The target is an IS256 family transposase from Mycoplasma aquilae, possibly a single domain of it: MKSLDKEGWKKSTKSYTLDATHLSVKRDGSYQKEAVHIALGISAEGYKEILAFEIYPNESANNYGDILEDIKNRGVEKVDIFITDGLAGIKDVIHRHFPEAYYQRCWVHIQRNIHSKVKRAHITEITQDIKLIYNQTDEDMAIKKFNEFLNKWKNIYPSIVRNLLSIGDDLFSFYAFPYEIRKSLYTTNLIEAFNSYIKKQLKGKKQFSTVNSAEKILITIIDSYNAKNSSRRHMGFKNI

The starting design is an 80-residue minibinder: GMSRSEIFERLIEINEEVKEMSEKELDELYEELKELLEEAEDEGDEELQDFIQKAIFVVAEKLAGENDEIILFQIFILVQ

Co-folded model of the target and the binder:
């Protein structure tokens, strides 16, 4: 991480959200879409910051491993919870680098996948049923609503039910945290909003002639984003 | 049928209109988006699939009685 390499990174960060977006970059003589891997952190005080990025030819859990190692080398010792969309292998990579961190699957990505597979006649009902799972006051009630959901839908959408069961406890990790911050912990909305900010700042630039030129522009965009957010606390943290 | 650029232009129109759509209009839009998703899947266009899934999510949220403006913003930045 080039221009994001700042002294004084906090030893303890409340949460990290990991995600990737894509840019067209010339590498070894040809253009291809490459993955910008991004780590967005939220401090215990509620300030958000893009902490690391790196461009690789593809998105992979091993690439996030390199980013997490760099973050540790900069002085981060503890992360309370990680939120991801479930990229294959990413939970194991996170566990190897931060074995005490909670791991949360993003409910927004889960809902998008469910909605793409569900008939129109069921959309309203299944959407409301899903929201009951993550909008409870405590985990025990959430698990009760989850079991009701599974039983209700298992014969109609068995593949959806099997997928949710395979995710398991990673659906509920955010319930270990104060109510006021839970929404920021079960979604990747903040990093997706940042990905949208990147694309807006690029203003239709479709290709970069080198990886280095893409990195320089991203550093500028990230520095501007971080500067705007240094004096503004994320909602929910105001009440902590 | 529609080209990639035509689909993105349609997604822009949807974002501008979706807040004011009736339930009947949302029903028709839902079916339209599902058809576009099948076309994107047949072409192997993973980026377009992702945006169409985001649009379907917005429609599903509206049909379920929710208005999350953060979700609406995420549809539109990639059309530039």
């Amino acid at each position: 991480m080039k221009s994001l390499d700042k002294e004084g990174w906090k030893k303890s960060t409340k949460s990290y959200t990991l995600d990737a977006t894509h840019l067209s970059v010339k590498r070894d003589g040809s253009y291809q879409k490459e993955a910008v891997h991004i780590a967005l952190g939220i401090s215990a005080e509620g300030y958000k910051e893009i902490l690391a990025f790196e461009i690789y030819p593809n998105e992979s859990a091993n690439n996030y491993g390199d980013i997490l190692e760099d973050i540790k080398n900069r002085g981060v010792e503890k992360v309370d919870i990680f939120i991801t969309d479930g990229l294959a292998g990413i939970k194991d990579v996170i566990h190897r680098h931060f074995p005490e961190a909670y791991y949360q699957r993003c409910w927004v990505h889960i809902q998008r996948n469910i909605h793409s597979k569900v008939k129109r006649a069921h959309i309203t009902e299944i959407t409301q049923d899903i929201k009951l799972i993550y909008n409870q006051t405590d985990e025990d009630m959430a698990i009760k609503k989850f079991n009701e959901f599974l039983n209700k839908w298992k014969n109609i959408y068995p593949s959806i039910v099997r997928n949710l069961l395979s995710i398991g406890d990673d659906l509920f990790s955010f319930y270990a945290f104060p109510y006021e911050i839970r929404k920021s912990l079960y979604t990747t909305n903040l990093i997706e909003a940042f990905n949208s900010y990147i694309k807006k700042q690029l203003k239709g630039k479709k290709q970069f002639s080198t990886v280095n030129s893409a990195e320089k522009i991203l550093i500028t965009i990230i520095d501007s984003y971080n500067a705007k957010n240094s004096s503004r606390r994320h909602m929910g943290f105001k009440n902590i | 049928g529609m080209s990639r650029s035509e689909i993105f232009e349609r997604l822009i129109e949807i974002n501008e209109e979706v807040k004011e759509m009736s339930e009947k209009e949302l029903d028709e839009l839902y079916e339209e988006l599902k058809e576009l998703l099948e076309e994107a899947e047949d072409e192997g266009d993973e980026e377009l699939q992702d945006f169409i899934q985001k649009a379907i999510f917005v429609v599903a949220e509206k049909l379920a009685g929710e208005n999350d403006e953060i979700i609406l913003f995420q549809i539109f930045i990639l059309v530039q």

The site is mostly helical and rich in positive charge. The binder's second and third helices lie against the target's Gln111, Arg112, His115, Ser116, Arg120 and Ile123, with Thr124, Thr127 and Lys131 further along. The target's Lys33 sits on a strand, and its Ser196 and Lys199 lie near the binder's C-terminal loop, or tail. In the text, Lys33 and all residues numbered above 80 are the target's, and the rest are the binder's.

The structures are all models, and computation alone decides whether a mutation helps, harms or preserves binding. Each trial is compared with the parent, the best design up to that point.

The first trial changes leucine 63 to isoleucine, in the third helix, and is predicted to strengthen binding. Leu63 packs against Arg120 and makes a backbone hydrogen bond to Thr124. Ile63 lacks that bond but touches both Arg120 and Ile123, while Leu37 loses contact with Ser116. Branching closer to the backbone may suit the surface formed by the target's isoleucine and the greasy stem of its arginine. This variant becomes the parent.

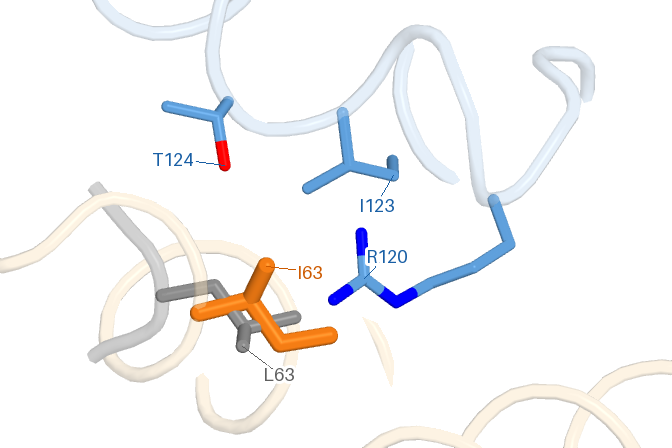
Leucine 63 to isoleucine beside Arg120, Ile123 and Thr124, with the old side chain gray, the new one orange and the target's residues blue. The close-ups each come from a single predicted structure, whose polar contacts are dashed; the description keeps to bonds found in a majority of the models.

Next come phenylalanine 57 to leucine and isoleucine 77 to valine. Predicted affinity is about the same. Leu57, in the third helix, covers Gln111, Arg112 and His115 as the ring did, so these contacts do not seem to require an aromatic group. In the tail, Val77 reaches Ser196 and Lys199, where isoleucine had no steady partner. Neither mutation is kept.

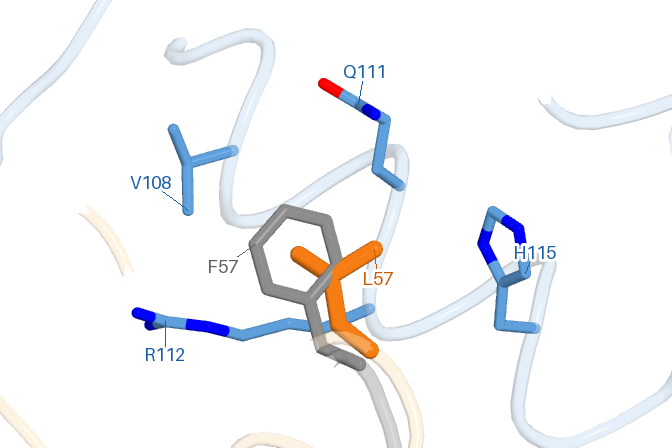
Phenylalanine 57 to leucine, with the target's Val108, Gln111, Arg112 and His115.

Three mutations in the third helix, isoleucine 56 to lysine, phenylalanine 57 to tyrosine and isoleucine 63 to alanine, are together predicted to weaken binding greatly. In the parent, Ile56 and Phe57 both rest on His115, and Ile63 covers Arg120 and Ile123. The variant cannot be placed reliably on the target, so its contacts are unknown. Adding positive charge near a basic surface while stripping away hydrophobic packing is a plausible cause, but no single mutation can be blamed.

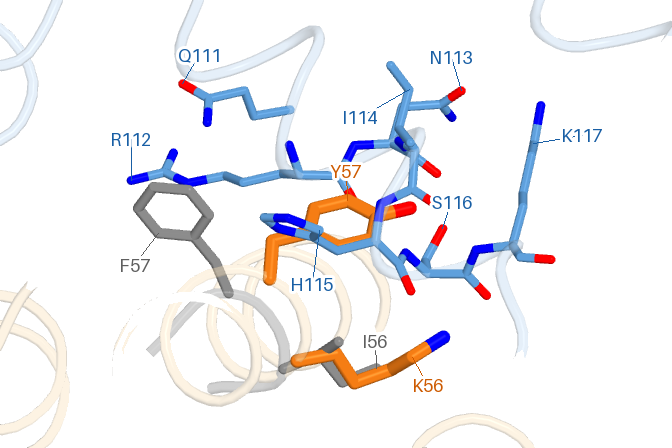
Phenylalanine 57 to tyrosine and isoleucine 56 to lysine, laid onto the parent's pose near the target's Gln111 to Lys117.

With tyrosine 30 to phenylalanine, in the second helix, the binder is predicted to bind more tightly. Tyr30 hydrogen-bonds to the backbone of His115 and Val118 and packs against Arg120 and Ile123. Phenylalanine retains only the packing. A hydroxyl must shed water to enter an interface, and its hydrogen bonds here may not repay that cost. Phe30 is carried forward.

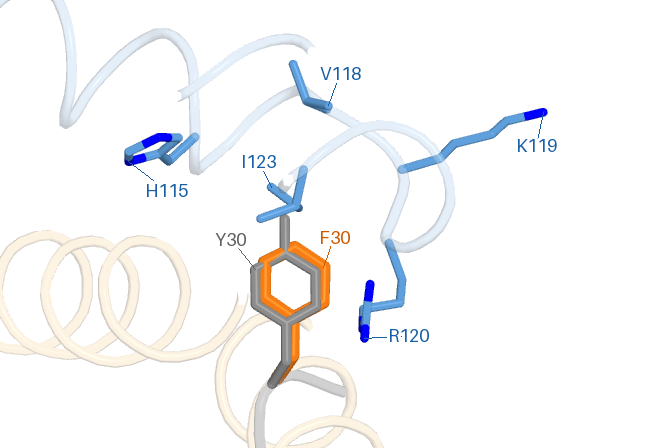
Tyrosine 30 to phenylalanine, with the target's His115, Val118, Arg120 and Ile123.

Pairing glutamine 53 to glutamate with isoleucine 77 to phenylalanine leaves predicted affinity essentially unchanged. Gln53, in the third helix, rests on Ser116, whereas the glutamate only grazes Ser116 and Arg112. Phe77 gives the tail contacts with Ser196 and Lys200, with no evident net benefit. The parent stays.

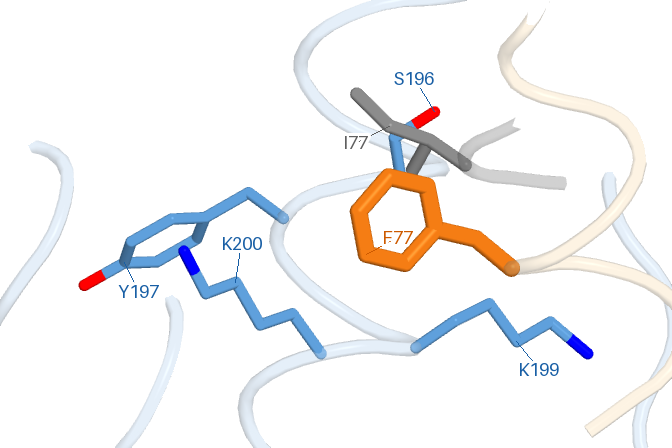
Isoleucine 77 to phenylalanine near the target's Ser196, Lys199 and Lys200.

Changing aspartate 27 to glutamine is predicted to impair binding severely. From the second helix, Asp27 forms a salt bridge with Arg120. The neutral glutamine still touches the arginine but cannot pair with its charge. Glu31 now contacts Arg120, while Ile63 loses it and Ala64 loses Thr124. The aspartate probably supplies attraction and also holds the arginine where other residues can pack on it, and it stays in the parent.

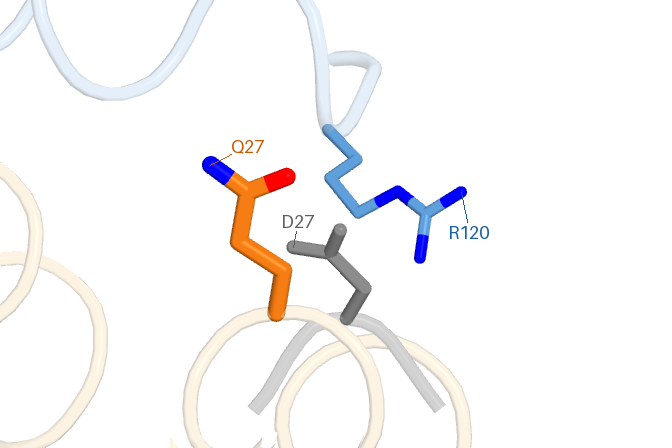
Aspartate 27 to glutamine beside the target's Arg120.

The next trial combines arginine 4 to leucine, glutamate 61 to proline and isoleucine 77 to lysine, and predicted affinity is far lower. Leu4 removes a like-charge pairing with Lys33, but the whole binder shifts, and Leu4 and Lys77 only brush the target. Position 61 trades a salt bridge with Lys131 for contact with His115, and Glu66 takes up the bridge. Proline lacks the backbone NH that a helix needs, making it the natural suspect, though it is not tested alone. All three are dropped.

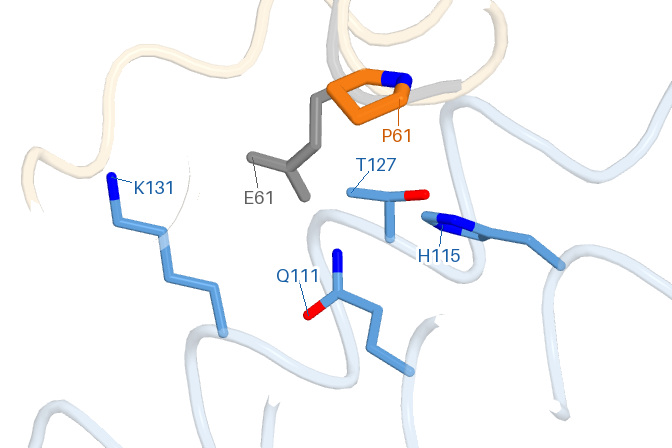
Glutamate 61 to proline, with the target's Gln111, His115, Thr127 and Lys131.

Glutamate 47 to lysine, in the third helix, is predicted to weaken binding. Glu47 makes a salt bridge with Lys33, and the new lysine merely lies against it. The charge reversal probably turns attraction into repulsion, so the parent keeps its glutamate.

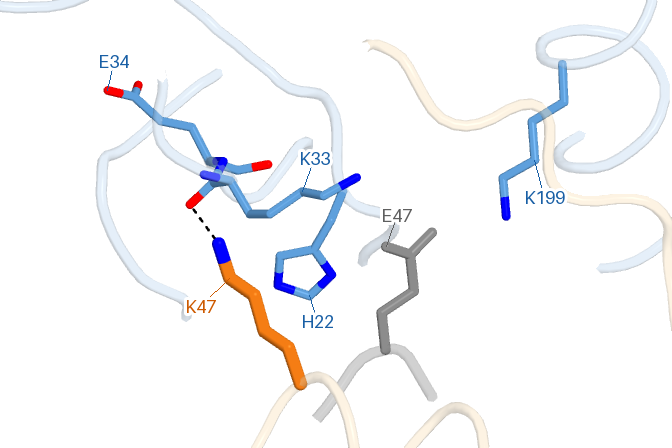
Glutamate 47 to lysine near the target's His22, Lys33, Glu34 and Lys199.

Leucine 78 to tryptophan makes no appreciable difference to predicted binding. This tail leucine has no steady contact in the parent. Tryptophan settles against Ser196, while Ala64 loses Thr124. A small polar serine probably offers a large ring little to bury, and the mutation is set aside.

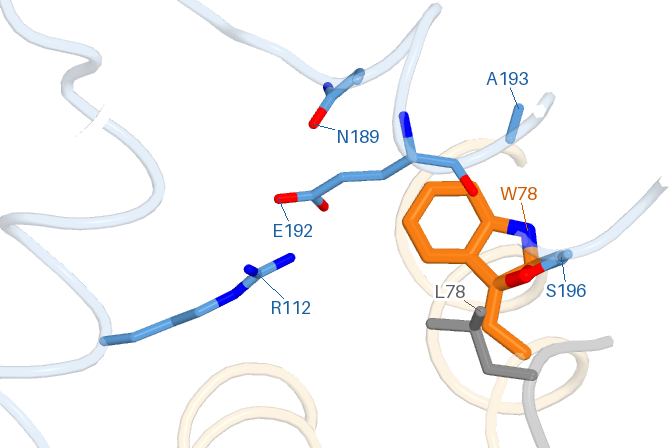
Leucine 78 to tryptophan near the target's Asn189, Glu192, Ala193 and Ser196.

Phenylalanine 57 to histidine, made with phenylalanine 73 to tyrosine, is predicted to improve binding. His57 gives up contact with Val108, still packs on Gln111 and Arg112, and forms a hydrogen bond to His115. A flat ring that can also donate or accept a hydrogen bond suits these polar neighbors. Position 73, in the tail, has no steady contact before or after. The contacts point toward the histidine, but the mutations are not separated, and both enter the parent.

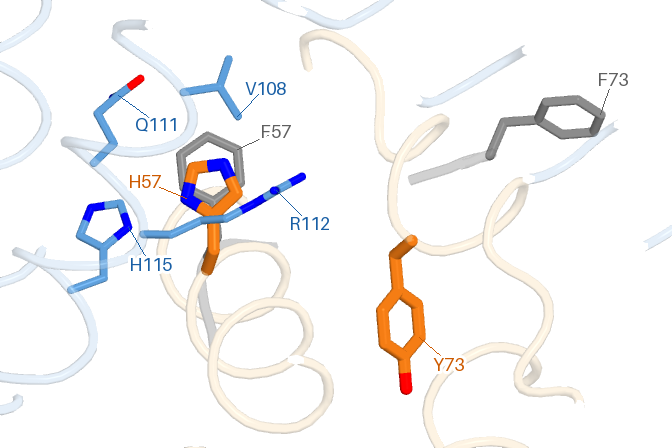
Phenylalanine 57 to histidine and phenylalanine 73 to tyrosine, with the target's Val108, Gln111, Arg112 and His115.

When aspartate 27 to glutamate accompanies alanine 64 to serine, predicted affinity is lower. Glu27 keeps the negative charge and touches Arg120, yet the salt bridge disappears, and Ile63 again loses the arginine. Ser64, in the third helix, adds Thr124 to alanine's contact with Thr127. Glutamate and glutamine are both a carbon longer than aspartate, so reach may matter as well as charge, although the serine could also be responsible. Neither is kept.

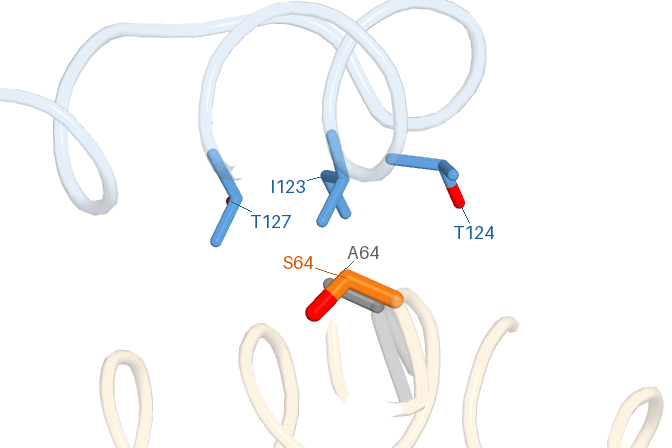
Alanine 64 to serine beside the target's Ile123, Thr124 and Thr127.

A variant carrying leucine 37 to glutamate and isoleucine 56 to glutamate is predicted to bind much more weakly. Position 37, in the second helix, only skims Ser116 in either form. Ile56 packs on His115 and Ser116, whereas Glu56 loses the histidine and hardly reaches the serine. Even on a basic target, acids are probably poor substitutes for hydrophobic packing when they find no charged partner. They may also disturb the binder's own fold. The parent is retained.

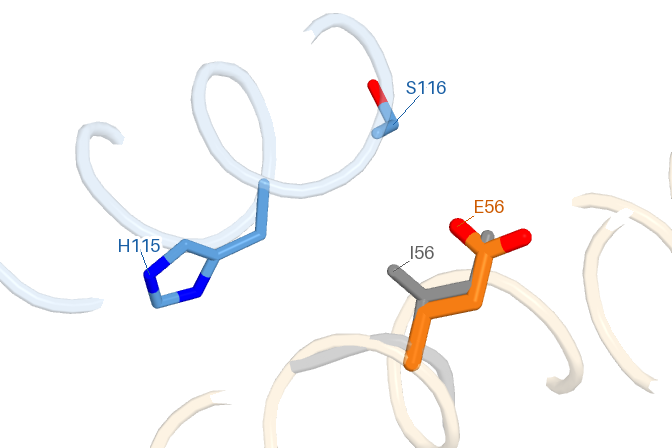
Isoleucine 56 to glutamate beside the target's His115 and Ser116.

Lysine 34 to tyrosine, isoleucine 75 to phenylalanine and isoleucine 77 to leucine are jointly predicted to impair binding. Lys34, in the second helix, hydrogen-bonds to the backbone of Val118. Tyr34 bonds to the backbone from His115 through Val118 and packs on Ser116, while both tail positions lose touch with Ser196. The contacts do not clearly explain the result, though lysine's charge may suit the carbonyls exposed where this target helix ends. All three are discarded.

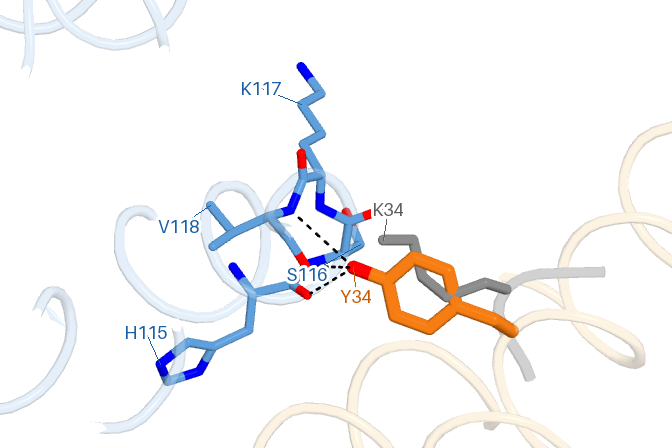
Lysine 34 to tyrosine, with the target's His115, Ser116, Lys117 and Val118.

With lysine 54 to proline, the binder is predicted to bind more weakly. Lys54 packs against Arg112 despite their like charges. Proline keeps the contact and removes the repulsion, and Val79 gains Lys206, so the contacts alone do not account for the loss. Proline more likely strains the third helix, which carries much of the interface. It is not adopted.

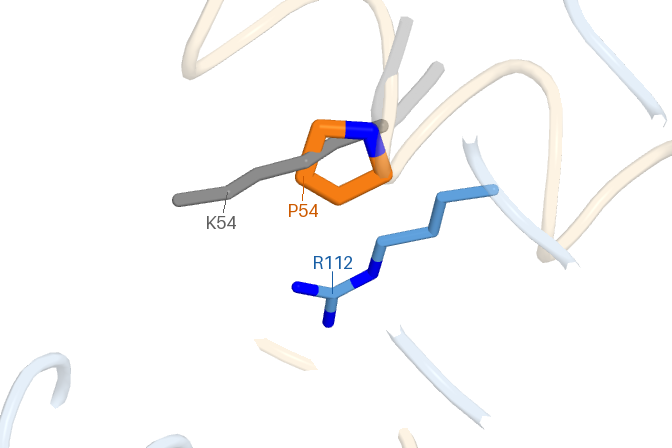
Lysine 54 to proline beside the target's Arg112.

Glutamine 53 to glutamate is now tried alone, and predicted binding holds steady. Both side chains rest on Ser116, and the added charge forms no salt bridge. Gln53 remains.

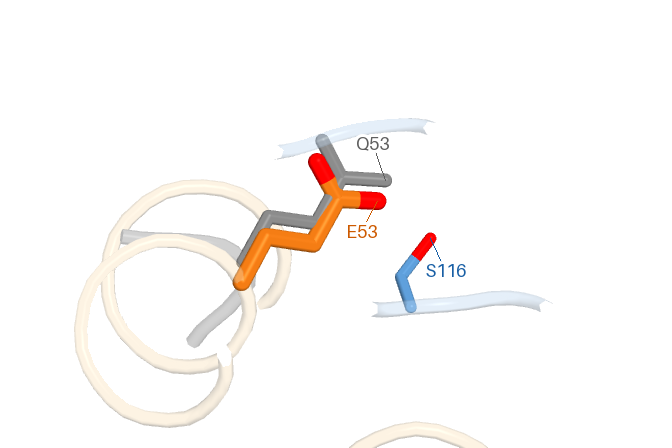
Glutamine 53 to glutamate beside the target's Ser116.

The next trial brings together lysine 54 to methionine, glutamate 61 to methionine and glutamine 74 to glutamate. Predicted affinity is higher. Met54 packs on Arg112 without lysine's repulsion and, unlike proline, is comfortable in a helix. Met61 gives up a hydrogen bond to Gln111 but keeps His115 and adds Thr127. In the tail, Glu74 gains a contact with Ser196, as do Ile71 with Val108 and Gln80 with Lys206. Better packing and a less positive binder could both contribute. The credit belongs to the set, which passes into the parent.

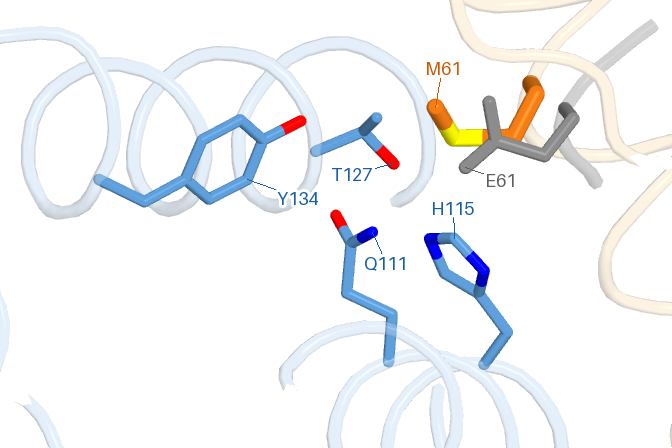
Glutamate 61 to methionine, with the target's Gln111, His115, Thr127 and Tyr134.

Glutamate 74 to lysine plus valine 79 to threonine, both in the tail, is predicted to leave binding much as it is. Lys74 has only a glancing contact with Ser196, and position 79 just brushes Lys206 either way. Met61 loses Thr127 and Gln80 loses Lys206. Tolerance of a charge reversal suggests that the acid at 74 is not essential, but the parent stands.

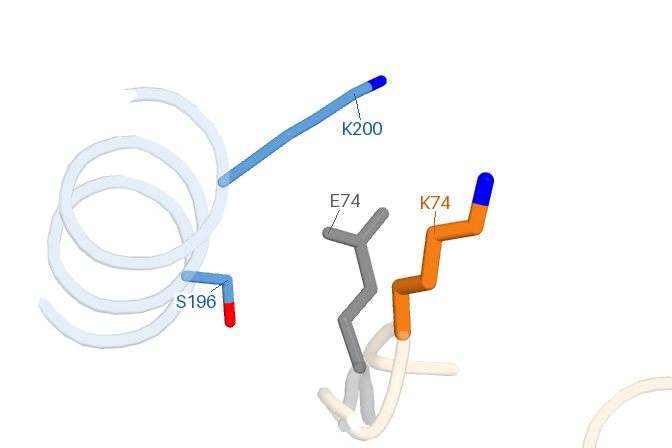
Glutamate 74 to lysine near the target's Ser196 and Lys200.

Glutamine 53 to glutamate returns on this newer parent, and predicted affinity is again about level. The glutamate touches Arg112 as well as Ser116, still without a salt bridge, while Lys34 loses its packing on Ser116 and Gln80 its contact with Lys206. Being near an arginine is apparently not enough for an acid to help, and the mutation is not kept.

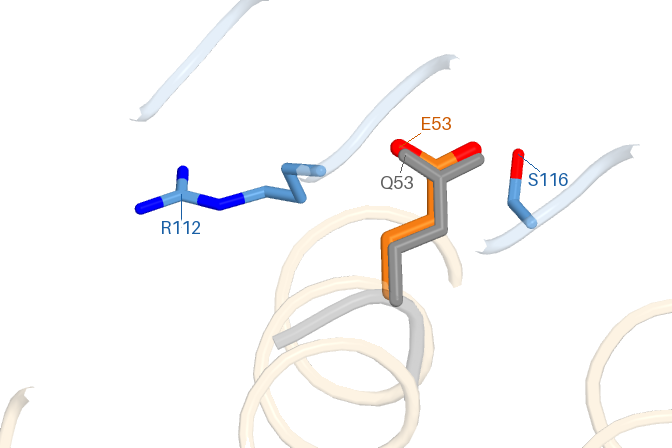
Glutamine 53 to glutamate, with the target's Arg112 and Ser116.

The best design overall is therefore the current parent, which carries Phe30, Met54, His57, Met61, Ile63, Tyr73 and Glu74. It has a confidently modelled interface and is predicted to bind far more tightly than the starting design.

Its sequence is: GMSRSEIFERLIEINEEVKEMSEKELDELFEELKELLEEAEDEGDEELQDFIQMAIHVVAMKIAGENDEIILYEIFILVQ

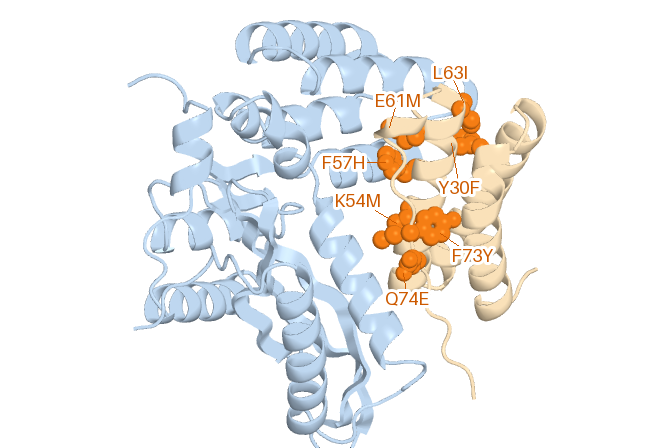
The final complex, with the target pale blue, the binder pale orange and the side chains that differ from the start shown as orange spheres.

On this target, the predictions favor hydrophobic packing from two intact helices, supported by well-placed acids. Around Arg120 and Ile123, they favor a short aspartate at 27, a ring without a hydroxyl at 30 and isoleucine at 63. An acid at 47 should face Lys33. Along Gln111, Arg112 and His115, they favor a hydrophobic residue at 56, histidine at 57 and uncharged, helix-friendly methionines at 54 and 61, although these preferences come from combined mutations. The same caution applies to keeping lysine at 34 and alanine at 64.

Position 53 accepts glutamine or glutamate, and the tail tolerates several substitutions, with new contacts there often bringing no predicted gain. The things to avoid are proline in the third helix, positive charge at 47, loss of the salt bridge to Arg120, and charged residues in place of the hydrophobic packing against His115.